# Reviewing a minibinder against Immunity protein 8

A tryptophan on a strand, in the company of other aromatic residues and several acidic ones, marks this site on Immunity protein 8 of a polymorphic toxin system from Commensalibacter communis.

Target sequence, possibly one domain of the protein: MFITGHNFTIEIYKNLLLSEQDDIEFYLHYKGKVYFGWAFTIKAIYSIMEKDKHTGESANGNFFWATDMIIVREMNEKILLETINHIINKEPELIDHMFSIIK

Starting minibinder, 91 residues: SRNEDIEQIRKLRGMLDEAENDEEVREAMDAMMELVEVIKGENPTEQQKEILAKIEKTISDYKAASDEEKPEVVEQLLDRWRKLRMAIPPN

All structures and binding outcomes here are computed predictions, with no measurements behind them. The binder meets the target mainly through helices 1 and 4. Each step edits the parent sequence, meaning the best design so far, and is compared with it.

## R2A

Binder Arg2, in helix 1, hydrogen-bonds to target Ser100. In the prediction, R2A basically leaves binding as it was. Alanine makes no lasting contact, so that bond appears dispensable. The parent sequence stays.

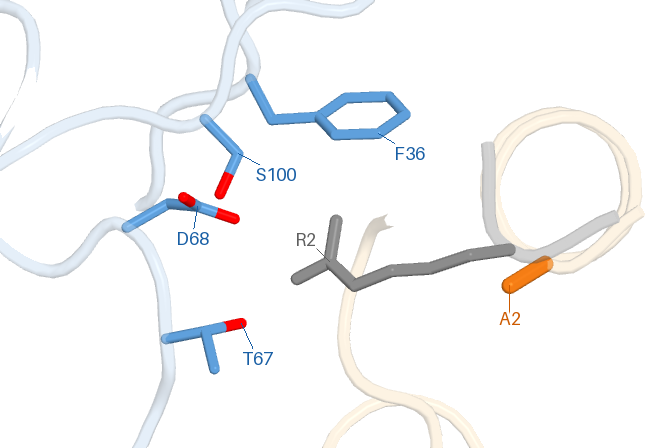
R2A near target Phe36 and Ser100, with the old side chain gray, the new one orange and target residues blue. Here and below, any dashes link polar atoms that lie close in one sampled model; the discussion ignores those that don't recur across predictions.

## R13L/E18K/N91H

In helix 1, binder Arg13 forms salt bridges with target Asp23 and Glu25, and binder Glu18 with target Lys14. The terminal Asn91 grazes target Ser100 and Ile101. The predicted verdict is a large loss. No reliable pose emerges. Removing one charge and reversing another plausibly spoils both pairings.

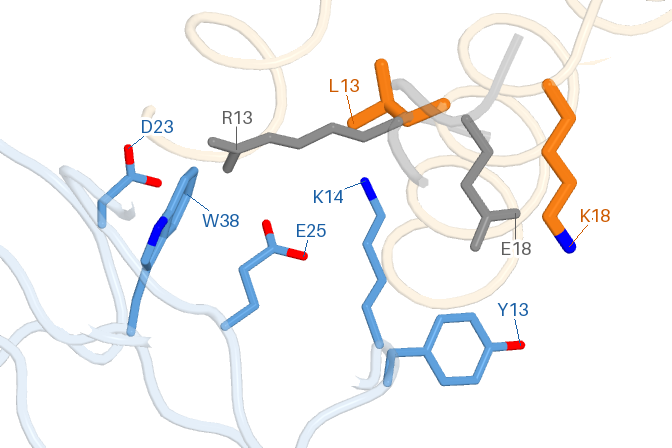
R13L/E18K near target Lys14, Asp23 and Glu25.

## E7R/R10Y/N91H

Binder Glu7 lies against target Tyr27 and Phe36, and Arg10 against target Glu25 and Tyr27, while Asn91 is peripheral. Predicted target engagement is reduced. The complex cannot be placed with confidence, so contacts offer no explanation.

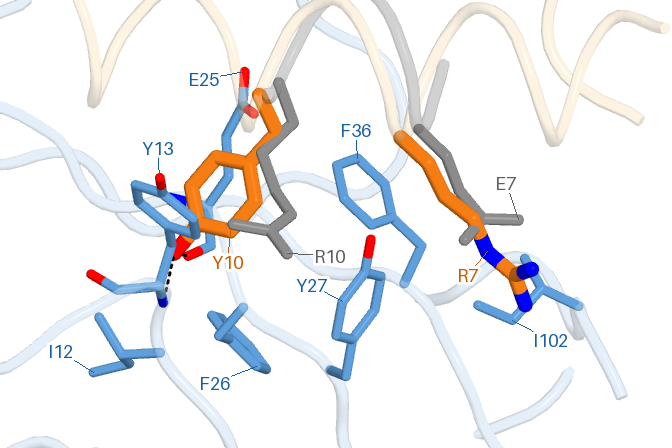
E7R/R10Y near target Glu25, Tyr27 and Phe36.

## M86F/I88L/P90L

Binder Met86, in helix 4, nestles among target Trp38, Phe40, Ile48 and Phe64. In the following loop, Ile88 brushes target Thr67, and Pro90 rests on target Trp65 and Thr67. The computed outcome is a loss. The pose is uncertain, but a rigid ring may fit that hydrophobic cluster less well than flexible methionine.

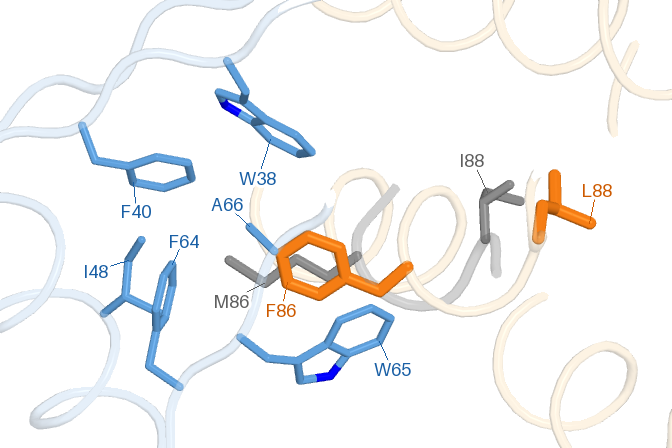
M86F/I88L near target Trp38, Phe40 and Phe64.

## I6G/R10K/R85L

Binder Ile6 touches target Phe36, and Arg10 touches target Glu25 and Tyr27. Arg85, in helix 4, pairs with target Glu25 and Asp68, lies on Trp38 and hydrogen-bonds to Thr67. These edits are predicted to disfavor binding strongly. No dependable pose results. Leucine cannot replace arginine's polar contacts, and glycine may weaken both packing and helix 1.

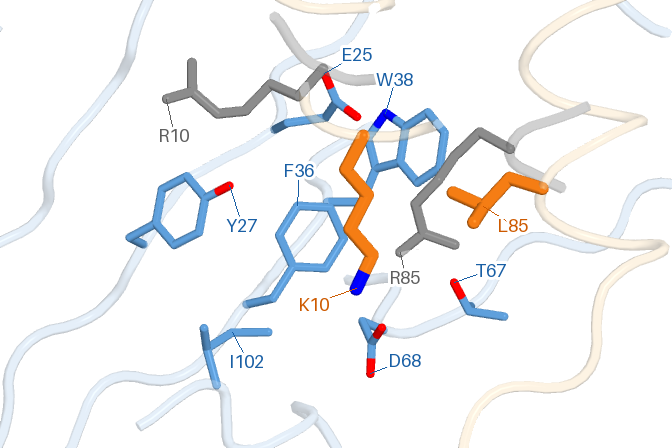
R10K/R85L near target Glu25, Trp38 and Asp68.

## I6V/E18D/P90M

Binder Ile6 contacts target Phe36, Glu18 contacts target Lys14, and Pro90 contacts target Trp65 and Thr67. The edited binder likely ranks below the parent sequence. Valine and aspartate keep their partners, but Met90 moves to target Phe36. Binder Arg13 loses target Glu25, and Arg85 its bond to target Thr67, suggesting a less favorable seating.

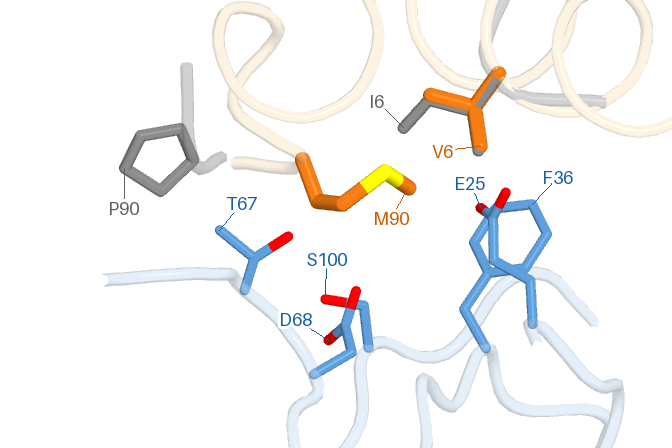
I6V/P90M near target Phe36 and Thr67, with the old binder laid onto the new pose.

## D79M/P89D/N91M

Binder Asp79, in helix 4, forms a salt bridge with target Lys51. Pro89 skims target Thr67, and Asn91 skims target Ser100 and Ile101. What these edits do in the model is reduce binding. Met79 still touches Lys51 but cannot pair with its charge, a possible cause. Neither loop replacement finds a firm contact.

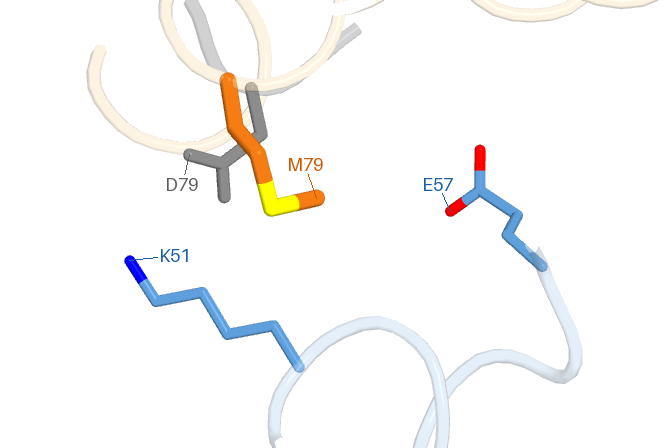
D79M near target Lys51 and Glu57.

## R10I

Binder Arg10 lies against target Glu25 and Tyr27 without forming a salt bridge. The predicted verdict is a large gain. Isoleucine keeps both contacts and adds target Phe36. This aromatic strand surface probably prefers a nonpolar side chain to a charge that is costly to strip of water. R10I enters the parent sequence.

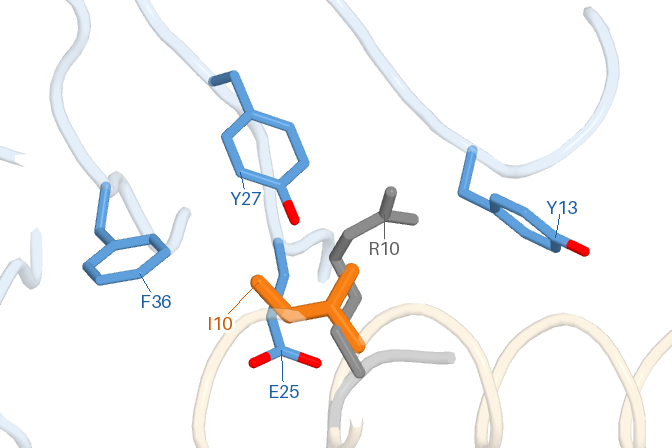
R10I near target Glu25, Tyr27 and Phe36.

## Q76E

Binder Gln76, in helix 4, has no steady partner on the target. Predicted engagement with Q76E is comparable to that of the parent sequence. Glutamate finds no partner either, and the edit is not kept.

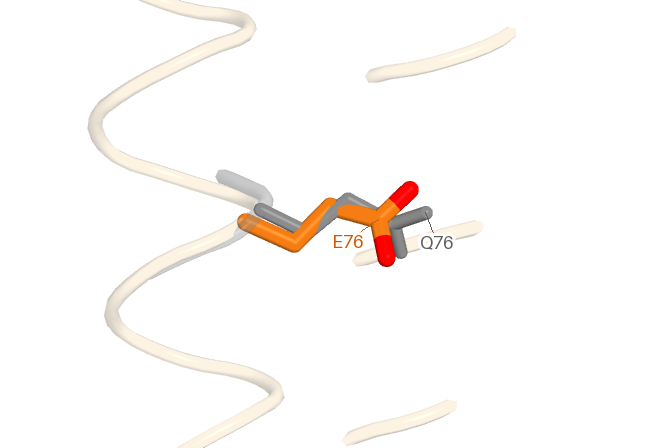
Q76E, with no target residue close enough to draw.

## R13K/D17L/R82L

Binder Arg13 pairs with target Asp23 and Glu25, while Asp17 is free of the target. Arg82, in helix 4, now pairs with target Asp23 and lies against Trp38 and Ile48. The computed outcome is a wash. Lys13 retains the Asp23 bridge, Leu82 retains the packing, and Leu17 reaches target Leu16. New packing may offset lost polar contacts. The parent sequence stays.

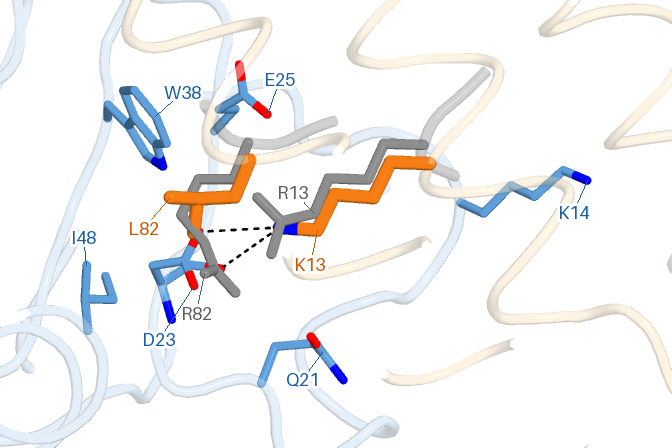
R13K/R82L near target Asp23, Trp38 and Ile48.

## R13F/D79E/K83R

Binder Arg13 pairs with target Asp23 and Glu25, Asp79 with target Lys51, and Lys83 with target Asp52. The combination is predicted to disfavor binding strongly. Both helix 4 bridges survive, but Phe13 trades the acids for target Tyr13. The missing positive charge is the likeliest cause, consistent with the leucine and lysine variants, though it is not isolated.

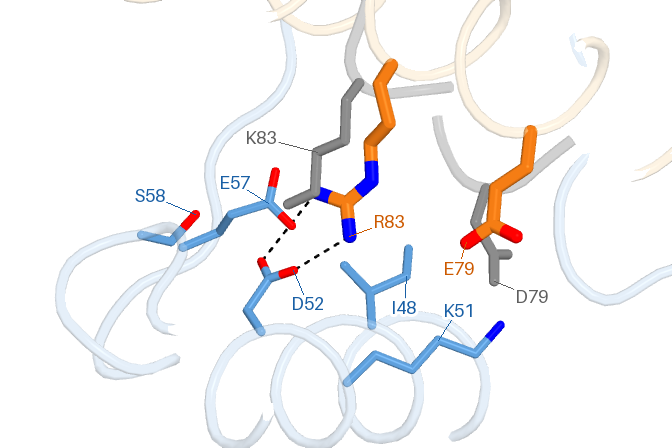
D79E/K83R near target Lys51 and Asp52.

## R2I/R85S/P90Q

Binder Arg2 now only skirts the target. Arg85 holds target Glu25, Asp68, Trp38 and Thr67, and Pro90 rests on target Trp65 and Thr67. This variant likely ranks far below the parent sequence. No trustworthy pose emerges. Suspicion falls on serine, which has neither arginine's reach nor its charge, though Gln90 may contribute.

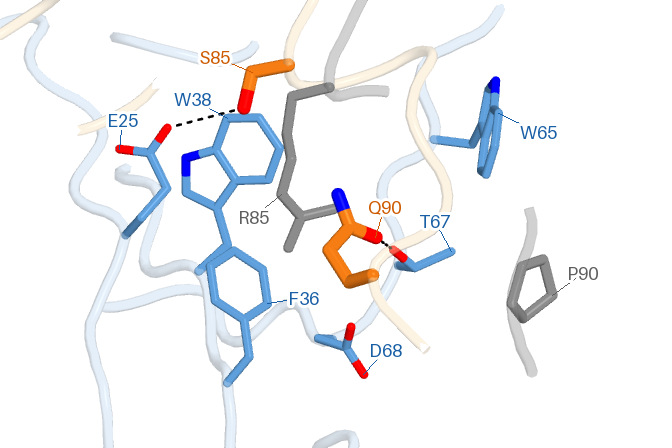
R85S/P90Q near target Glu25, Trp65 and Asp68.

## I10M/E18N/E50K

Binder Ile10 covers target Glu25, Tyr27 and Phe36. Glu18 now only brushes the target's Tyr13 to Asn15 loop, and Glu50, in helix 3, makes no steady contact. In the prediction, these edits boost binding. Met10 extends the packing to target Tyr13 and Phe26. Asn18 hydrogen-bonds to the backbone of target Tyr13 and Asn15 and lies against Lys14. Either could help, while Lys50 stays clear of the target. All three enter the parent sequence.

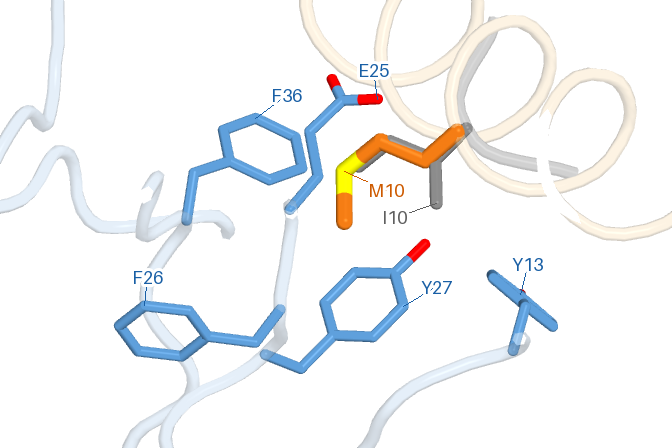
I10M near target Tyr13, Phe26, Tyr27 and Phe36.

## D5T/I51V/E72A

Binder Asp5, Ile51 and Glu72, in helices 1, 3 and 4, have no lasting target contacts. The predicted verdict is neutral. Their replacements make none either, and are not kept.

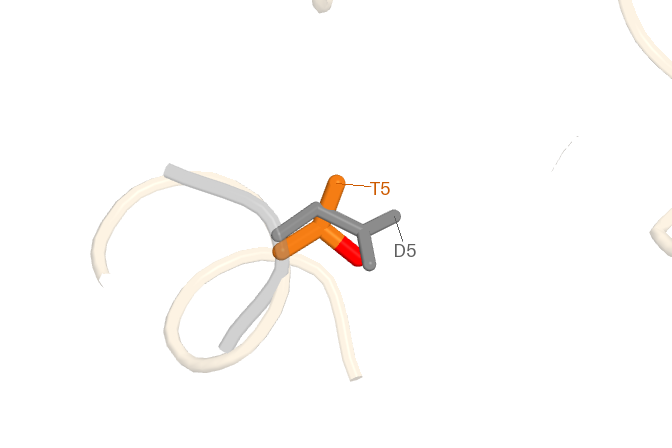
D5T, with no target residue close enough to draw.

## N3Y/D17F/D79E

Binder Asn3 touches target Phe36 and Ile102 and hydrogen-bonds to the latter's backbone. Asp17 grazes target Lys14, and Asp79 pairs with target Lys51. Predicted engagement is sharply reduced. Tyr3 keeps only the Ile102 packing, Phe17 meets target Glu20, and Glu79 retains its bridge. Binder Met10 loses target Tyr13 and Phe26, suggesting that the bulky rings unsettle helix 1.

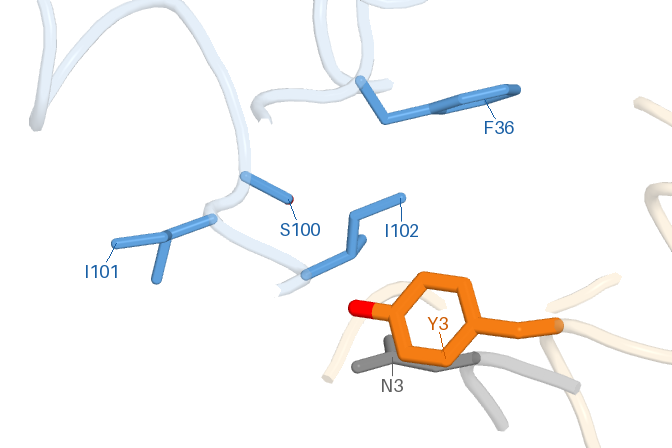
N3Y near target Phe36 and Ile102.

## N3Y/R85M/M86L

Binder Asn3 contacts target Phe36 and Ile102, Arg85 bridges target Glu25 and Asp68, and Met86 sits against target Trp38, Phe40 and Phe64. The computed outcome is a large loss. Tyr3 again loses its backbone bond. Met85 packs but forms no salt bridges, and Leu86 leaves Phe40 and Phe64 for target Trp65 and Ala66. Each could contribute, but nonpolar packing seems a poor substitute for the charge at 85.

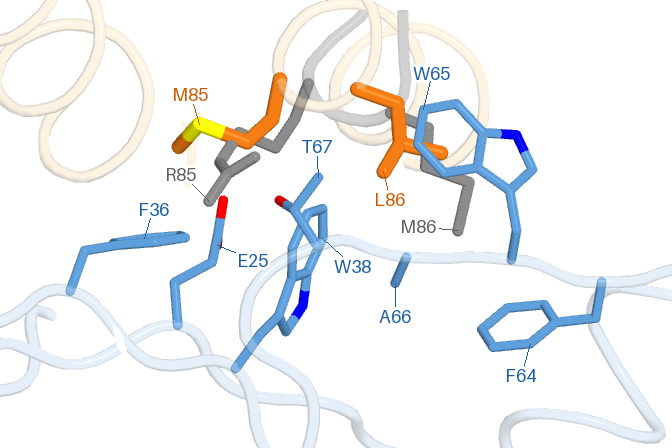
R85M/M86L near target Glu25, Trp38 and Phe64.

## N18G

Binder Asn18 bonds to the backbone of target Tyr13 and Asn15 and touches Lys14. N18G is predicted to disfavor binding. Glycine loses all these contacts, and this single edit supports a role for the amide in holding the target loop.

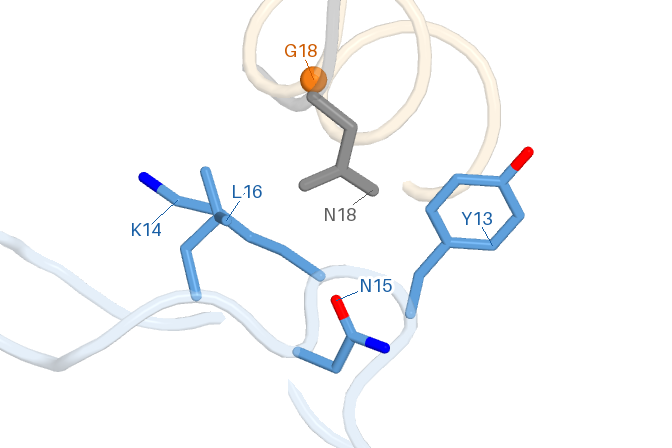
N18G near target Tyr13, Lys14 and Asn15.

## I51V/Q76E/L78I

Binder Ile51, in helix 3, and Gln76 and Leu78, in helix 4, make no steady target contact. The edited binder likely ranks above the parent sequence. The new residues also stay off the target. Binder Arg80 gains a bridge to target Glu57, while Arg13 loses target Glu25 and its backbone bond to Asp23. Contacts do not clearly explain the gain, and the binder's internal packing may be involved. All three edits are kept.

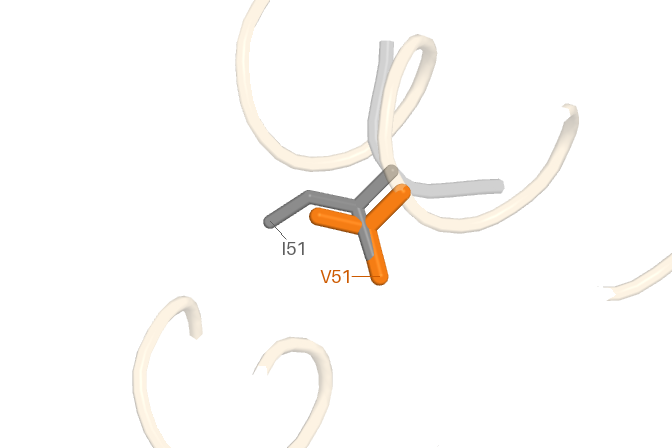
I51V, with no target residue close enough to draw.

## What the target wants

The best design carries R10M/E18N/E50K/I51V/Q76E/L78I. It is predicted to bind far better than the start, with a confidently modelled interface.

Final sequence: SRNEDIEQIMKLRGMLDNAENDEEVREAMDAMMELVEVIKGENPTEQQKKVLAKIEKTISDYKAASDEEKPEVVEELIDRWRKLRMAIPPN

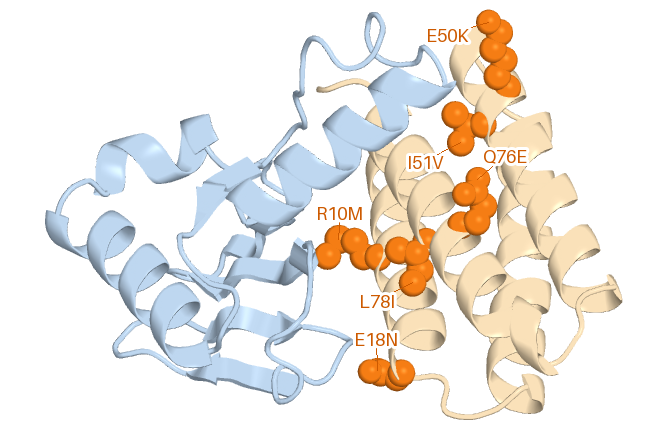
The final complex, with the target pale blue, the binder pale orange and side chains that differ from the start as orange spheres.

On helix 1, the predictions favor methionine or isoleucine at binder position 10, against target Tyr27 and Phe36, and asparagine at 18, facing the target loop's backbone. These two positions have support from single edits. Combined edits also point to a positive charge at 13 for target Asp23.

On helix 4, they favor keeping binder Arg85 between target Glu25 and Asp68, and Met86 against target Trp38, Phe40 and Phe64. Binder Asp79 and Lys83 complement target Lys51 and Asp52, and Pro90 rests on target Trp65. Evidence for these choices comes only from grouped edits.

The predictions argue against glycine at 18 and, less directly, against uncharged residues at 13 or 85, tyrosine at 3, and replacing Met86 or Pro90.